# Substitutions in a nanobody against a gammaproteobacterial isomerase

The target was 1-(5-phosphoribosyl)-5-((5-phosphoribosylamino)methylideneamino)imidazole-4-carboxamide isomerase from Gammaproteobacteria, or possibly one domain of it. The binder was a 124-residue nanobody.

Target sequence: MTLPEKLNIHKRSSELELVYPNNYSVRLSAEYLRVFSPSAEVQGHAQGKDILQYGKRNVQFLDIEPQGNYAIKINFSDGHDTGIYSWDYLYELATEYEKNWANYLERLSREKKSRTPLFIDAVTD

Starting design: EVQVVESGGGLVQPGGSLRLSCAASGFDFSEVERDTAWYRQAPGNQHERVAIIYYNGRTEYRDSVKGRFTISRDNAKNTGYLQMNSLKSEDTAVYYCATYIKARGDTFIETMYWGQGTQVTVSS

Modelled complex:
């Protein structure tokens, strides 16, 4: 019981709204979806080896496409386009938001990283 | 409730034709801007967009289907179509319709609906 009826893509706030039966809906930010992308580039190939994503506060959606009838693919403004989000994974992200986000913020602090992109790019001519 | 249903798939010989339909219902389409896209996936292949028709009538096609496939719509019937001519074995796939809707003049919220897919098999 995890299949949305439709998706609302909020362009201004860059949020994906999952609309479920019984008028239940949840809005997930592009940043949250980006840093918890199911892509191997983020999750790694072994348990506990996920790669901390940081500096993603301003990431936006470029495109959201169905993947068959079982998932969506999200293309992000930072060039990440390898995440295929199953309906079950989206439901997990929605229901575990408070825990996942708190753990993410704690990990950022522990590893001395920030949600904010670096101010100065590598180019300084 | 809005429903999107694909139809028109089937078995056809190489060189044959099929017309897929993407029927949308349960919505007042007089007040919306609607894009319709067709995607396909064959076993072992990546999911790919085949064609899209935008609300303003502009179309885009995957290179491998240009000249053979035509996307169109009938606004009076709330239905999009994919006319597939000169079919080849490599066109065998499940075809999926997606519809993107926004209220007329509203550029901030886009709603995506999708169908369950229709099988196209090109085989001698």
């Amino acid at each position: 019981m995890t299949l949305p009826e439709k998706l609302n893509i909020h362009k201004r706030s860059s949020e994906l709204e999952l609309v479920y039966p019984n008028n239940y809906s949840v809005r997930l930010s592009a940043e949250y979806l980006r840093v918890f992308s199911p892509s191997a580039e983020v999750q790694g190939h072994a348990q506990g080896k996920d790669i901390l994503q940081y500096g993603k506060r301003n990431v936006q959606f470029l495109d959201i496409e169905p993947q068959g009838n079982y998932a969506i693919k999200i293309n992000f403004s930072d060039g990440h386009d390898t995440g295929i989000y199953s309906w079950d994974y989206l439901y997990e992200l929605a229901t575990e938001y408070e825990k996942n986000w708190a753990n993410y913020l704690e990990r950022l602090s522990r590893e001395k990283k920030s949600r904010t992109p670096l101010f100065i790019d590598a180019v300084t001519d | 409730e809005v429903q999107v249903v694909e139809s028109g798939g089937g078995l056809v010989q190489p060189g044959g034709s099929l017309r897929l339909s993407c029927a949308a219902s349960g919505f007042d389409f007089s007040e919306v801007e609607r894009d319709t896209a067709w995607y396909r996936q064959a076993p072992g292949n990546q999911h790919e967009r085949v064609a899209i028709i935008y609300y303003n009538g502009r179309t885009e096609y995957r290179d491998s289907v240009k000249g053979r496939f035509t996307i169109s719509r009938d606004n009076a019937k709330n239905t999009g179509y994919l006319q597939m001519n000169s079919l080849k074995s490599e066109d065998t796939a499940v075809y999926y319709c997606a519809t993107y809707i926004k209220a007329r003049g509203d550029t901030f919220i886009e709603t995506m609906y999708w169908g369950q897919g229709t099988q196209v098999t090109v085989s001698s």

The site comprised target residues L3 to R12 and D63 to Y70, both largely strands, and W87 on a helix. The binder's CDR3 paired with the backbone of target L7, I9 and K11, while its framework covered much of the second stretch. Numbering is sequential along each chain and follows no antibody scheme. All structures and binding effects were computed, not measured, and may be mistaken.

## F108M, I109H and E110A

In the starting design, binder F108 lay against target R12, I109 touched target H10, and E110 formed a salt bridge with target K11. The F108M/I109H/E110A mutant was expected to bind far less tightly than the start. It could not be placed reliably on the target, so its contacts offered no explanation.

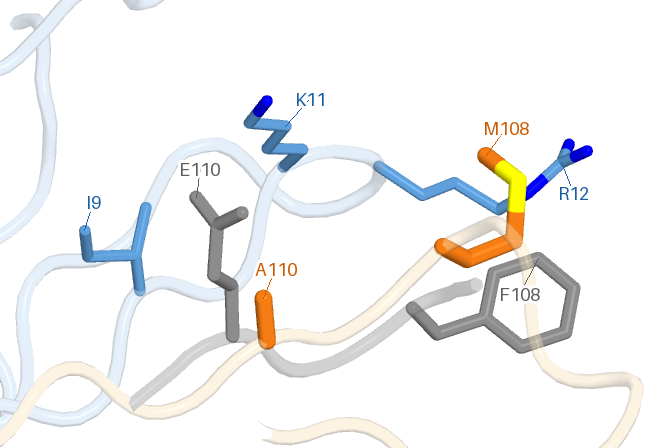
F108M and E110A near target I9, K11 and R12, with old side chains in gray, new ones in orange and target residues in blue. Each close-up shows one of several predicted models, with close polar atoms joined by dashes; some don't hold up in repeat predictions, and the text doesn't count them.

## K102R and M112L

Binder K102 had no lasting target contact, while M112 paired with the backbone of target L7 and rested against L7 and P66. According to the prediction, K102R with M112L made the binder better at holding the target, and both were carried forward. L112 kept the same contacts, and R102 gained no stable partner. The less flexible leucine may have suited this nonpolar patch, although neither substitution was tested alone.

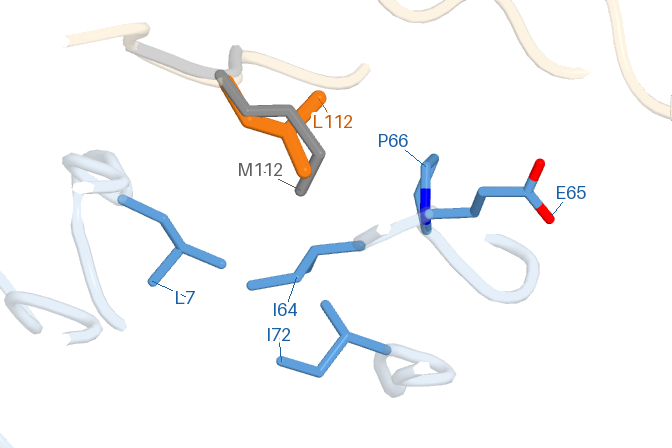
M112L near target L7, I64, E65, P66 and I72.

## Y100N, F108W and E110Y

Binder Y100 hydrogen-bonded to the backbone of target I64, while F108 and E110 lay against target R12 and K11, respectively. With Y100N, F108W and E110Y, the binder was predicted to hold the target far less firmly than the best design so far. No dependable binding arrangement emerged. Asparagine may have been too short to reach I64, or the added bulk may have disturbed strand pairing.

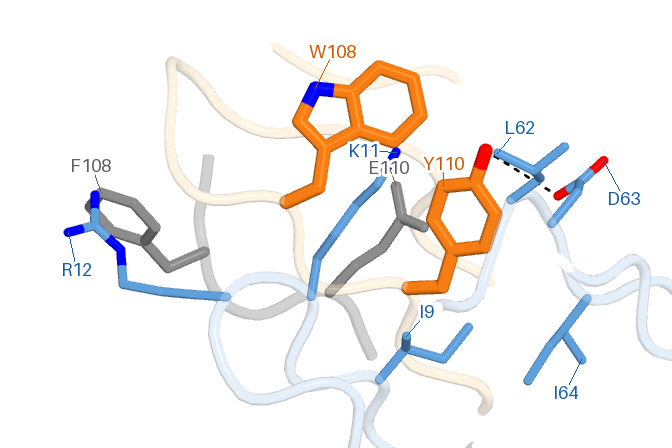
E110Y and F108W with target I9, K11, R12 and L62 to I64.

## F108D

Binder F108 paired with the backbone of target K11 and leaned on R12. The F108D mutant was predicted to bind more tightly and became the best design so far. Aspartate preserved those contacts and added hydrogen bonds to the backbone of target K11 and R12. Its carboxylate probably suited this positively charged loop by accepting bonds that a phenyl ring could not.

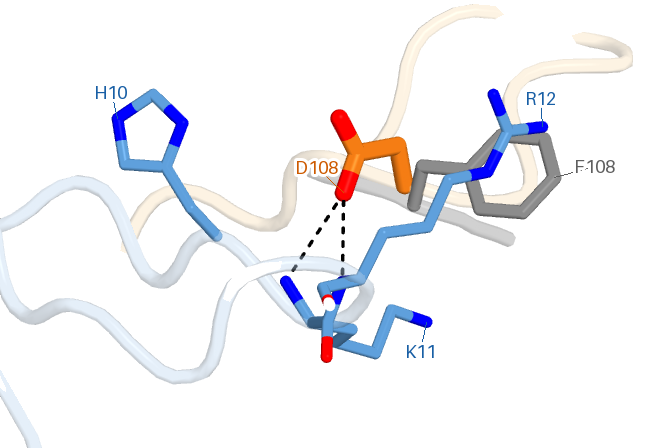
F108D beside target H10, K11 and R12.

## N56D

Binder N56, in CDR2, made no persistent contact with the target. In the prediction, N56D left the binder about as good at holding the target, and it was not kept. Aspartate also stayed out of the interface, which probably explained why the added charge mattered little.

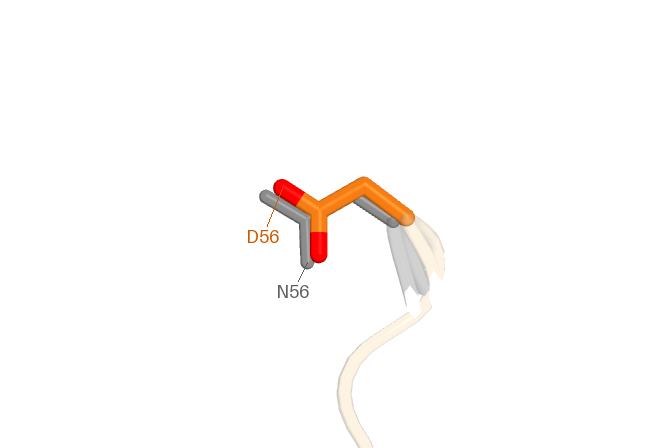
N56D, with no target residue near enough to be drawn.

## E110L and T111E

Binder E110 paired with target I9 and touched K11, while T111 touched target K6 and hydrogen-bonded to N8. With E110L and T111E, the modelled binder held the target less firmly than the best design so far. L110 kept the pairing but leaned on I9 instead of K11. E111 formed a salt bridge with K6 but lost the N8 bond, and binder W114 lost target P4. The new charge pair apparently did not offset these losses.

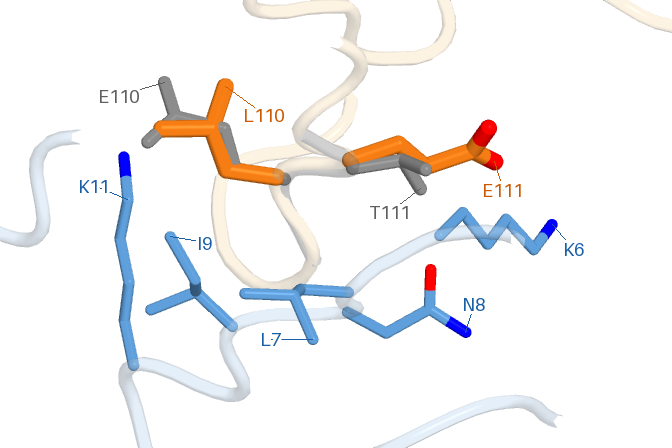
E110L and T111E alongside target K6 to I9 and K11.

## D108S, I109T and Y113N

Binder D108 bonded to the backbone of target K11 and R12, I109 touched target N8 and H10, and Y113 rested on target K6. The D108S/I109T/Y113N mutant was expected to bind far less tightly than the best design so far. T109 gained a hydrogen bond to H10, but S108 lacked aspartate's extra bonds, N113 had no stable partner, and binder W114 lost target P4 and K6. Loosening at both ends of the paired strand was a plausible cause.

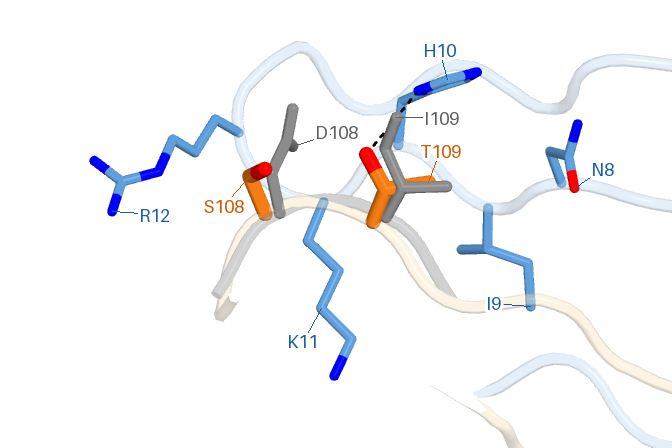
D108S and I109T opposite target N8 to R12.

## R102Q and T111I

Binder R102 now sat near the like charge of target K11, and T111 contacted target K6 and N8. According to the prediction, R102Q with T111I made the binder worse at holding the target, and neither was kept. Q102 only grazed K11, while I111 still touched K6 but had no hydroxyl to bond with N8. Losing that bond may have outweighed any relief from repulsion.

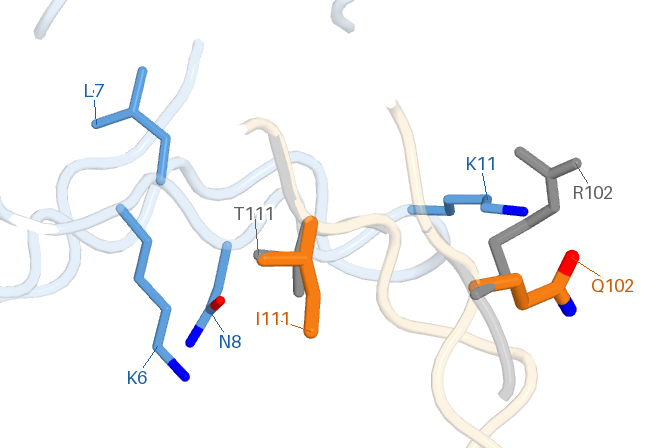
T111I and R102Q with target K6, L7, N8 and K11.

## F29P and N56D

Neither F29 in the binder's CDR1 nor N56 in its CDR2 touched the target consistently. With F29P and N56D, the modelled binder held the target about as firmly, and the best design so far was unchanged. Both new residues also lay outside the interface, where even proline's backbone restriction appeared to be tolerated.

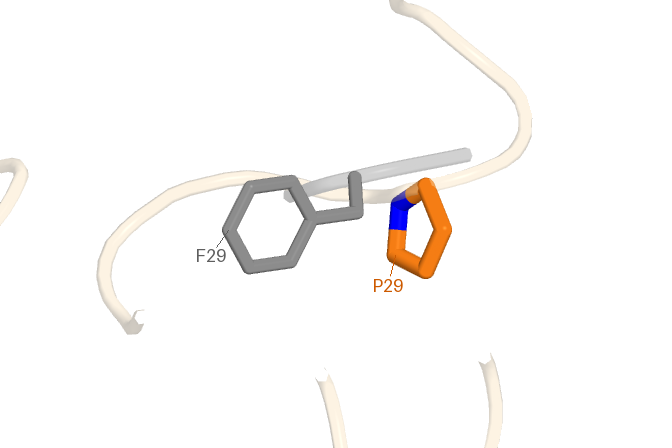
F29P, with no target residue within drawing range.

## R34V, D35S and I109N

Binder R34 and D35, in CDR1, had no regular target partners, while I109 lay against target N8 and H10. The R34V/D35S/I109N mutant was predicted to bind more tightly and became the best design so far. N109 hydrogen-bonded to H10, whereas V34 and S35 remained unengaged. Binder E110 gained packing against target I9, W114 reached target P66, and R102 no longer sat near target K11. A polar partner may have suited H10, but indirect effects from CDR1 could not be excluded.

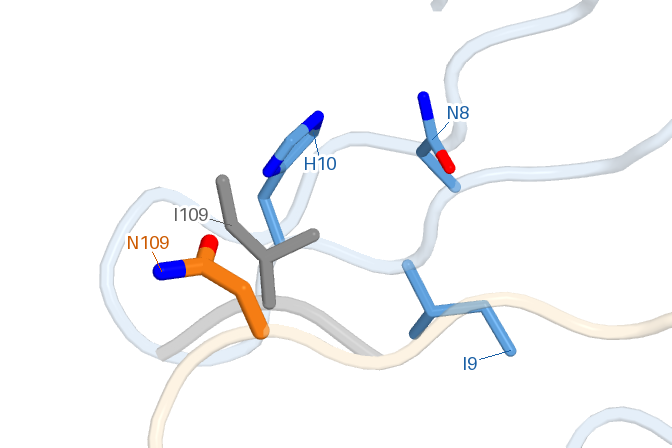
I109N beside target N8, I9 and H10.

## Y113D

Binder Y113 rested against target K6. According to the prediction, Y113D made the binder much worse at holding the target than the best design so far. Despite its complementary charge, aspartate formed no lasting contact with K6. Binder W114 also lost target P4 and K6, and Y39 lost a hydrogen bond to target E65. The aromatic ring probably supplied a surface for the lysine's hydrocarbon chain and helped seat the adjacent framework.

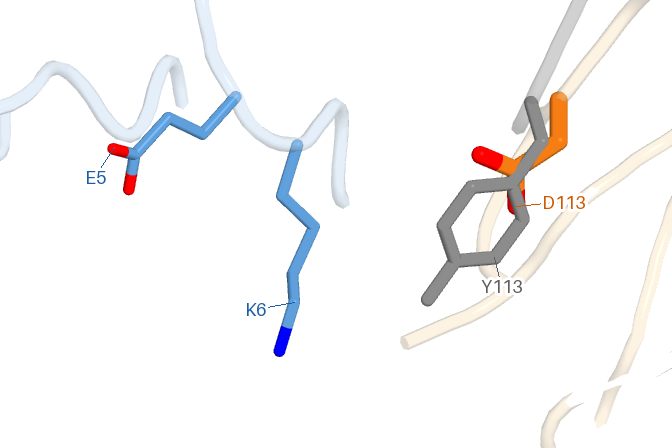
Y113D near target E5 and K6.

## E110F and Y113A

Binder E110 paired with target I9 and formed a salt bridge with K11, while Y113 touched target K6. With E110F and Y113A, the binder was predicted to hold the target far less firmly, and both were discarded. F110 lay against I9 and K11 without the salt bridge, and A113 lost K6. Binder H47 and L112 gained contacts, but Y39 and R49 lost their polar links to target E65, and Y96 left target N69. Given the Y113D result, removing the tyrosine likely contributed.

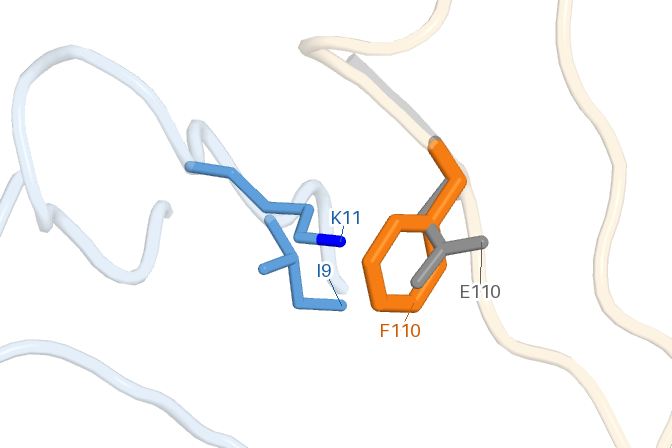
E110F beside target I9 and K11.

## N109V and T111W

Binder N109 hydrogen-bonded to target H10, and T111 touched target K6 while bonding to N8. The N109V/T111W mutant was expected to bind much less tightly than the best design so far. V109 touched H10 without a hydrogen bond, and W111 still bonded to N8 but left K6. The framework lost its polar links to target E65 and its contact with P4, suggesting that the bulky indole shifted how the binder sat.

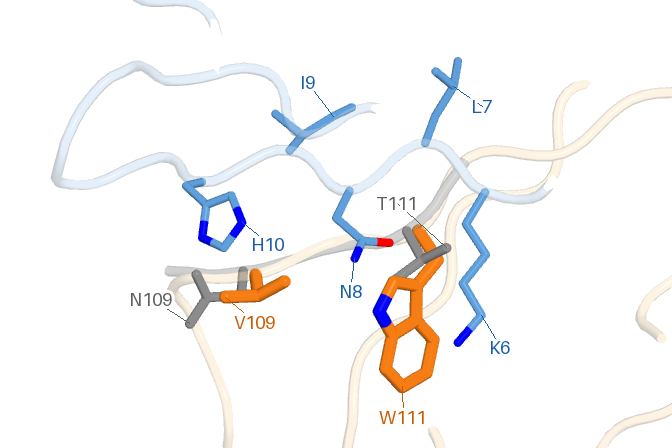
T111W and N109V opposite target K6 to H10.

## T107Y

Binder T107 only brushed target K11. In the prediction, T107Y made the binder neither appreciably better nor worse at holding the target, and it was not carried forward. Tyrosine made equally marginal contact, so its ring probably added little. Binder D108 lost its bond to the backbone of target R12 at no evident cost.

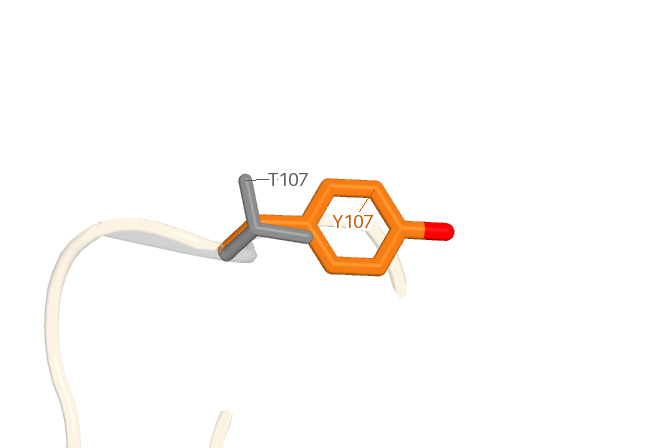
T107Y, with no target residue close enough to appear.

## T107W, D108W and E110W

Binder T107 skimmed target K11, D108 bonded to the backbone of target K11 and R12, and E110 engaged target I9 and K11. With T107W, D108W and E110W, the binder was predicted to hold the target far less firmly than the best design so far. Its placement was too uncertain to assign contacts, although such closely spaced indoles may have crowded the target loop.

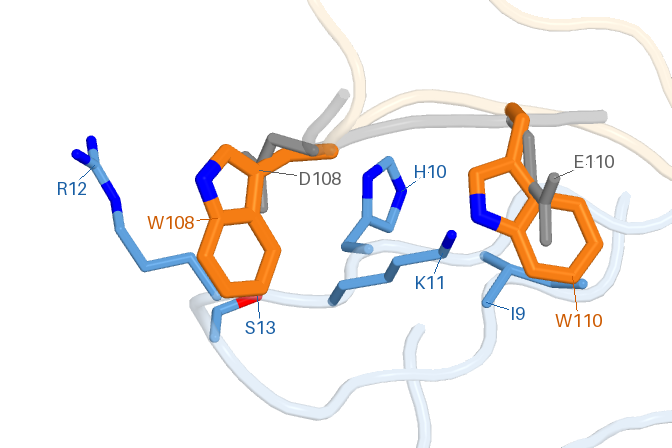
D108W and E110W laid onto the earlier design's pose, with target I9 to S13.

## F29P, N109T and E110K

Binder F29 lay outside the interface, N109 bonded to target H10, and E110 formed a salt bridge with target K11. The F29P/N109T/E110K mutant was expected to bind about as well as the best design so far, which was retained. T109 bonded to H10 and also lay against it. K110 kept its pairing and packing with target I9 but lost the salt bridge, and binder W114 lost target P66. The salt bridge thus seemed dispensable, unless another substitution compensated.

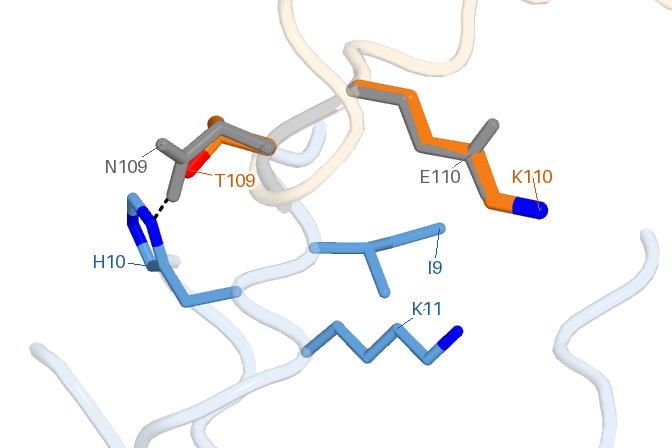
E110K and N109T near target I9, H10 and K11.

## N109W and L112I

Binder N109 hydrogen-bonded to target H10, and L112 nestled against target L7 and P66. According to the prediction, N109W with L112I made the binder worse at holding the target than the best design so far. W109 covered target N8 and H10 without the hydrogen bond. I112 kept its backbone pairing and P66 contact but shifted from L7 toward target I9 and I64, while binder Y39 and Q116 lost some contact. Either the missing bond or the altered branching could have been responsible.

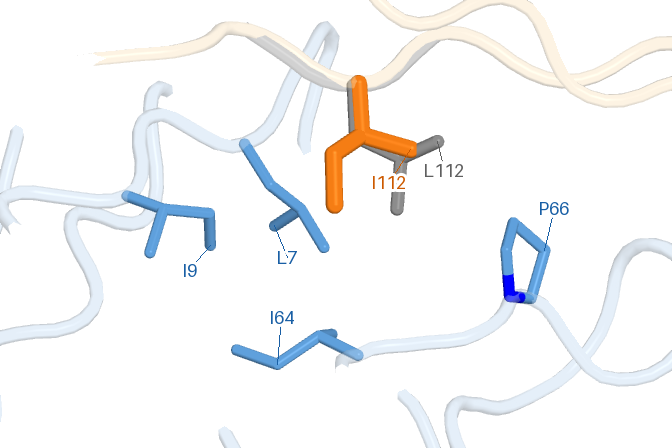
L112I among target L7, I9, I64 and P66.

## The final design and what the predictions favored

The best design overall carried R34V, D35S, K102R, F108D, I109N and M112L. It was predicted to bind far better than the start, with a confidently modelled interface.

Final design: EVQVVESGGGLVQPGGSLRLSCAASGFDFSEVEVSTAWYRQAPGNQHERVAIIYYNGRTEYRDSVKGRFTISRDNAKNTGYLQMNSLKSEDTAVYYCATYIRARGDTDNETLYWGQGTQVTVSS

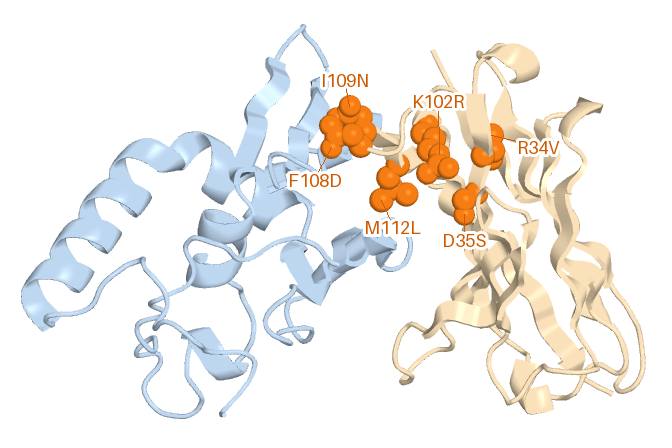
The final complex, with the target in pale blue, the binder in pale orange and side chains that differ from the start as orange spheres.

Binder positions 108 to 114 carried the interface along the target's N-terminal strand. Binder Y39, Q41, H47, R49, Y96, A98, Y100 and Q116 supported it across target I64 to Y70. W114, which was never varied, bridged both stretches and target W87.

The predictions favored aspartate at binder position 108 for the target's K11–R12 loop and tyrosine at 113 against target K6, both supported by single substitutions. Less certainly, combined substitutions favored a small hydrogen-bonding residue at 109 for target H10, a long polar residue of either charge at 110, threonine at 111 for target K6 and N8, and leucine at 112 for target L7 and P66.

The substitutions tried at binder positions 29 and 56, and T107Y, made little difference. The predictions argued against replacing Y113 with a smaller residue, and against combinations that put nonpolar residues at 110 or tryptophan at positions 108 to 111.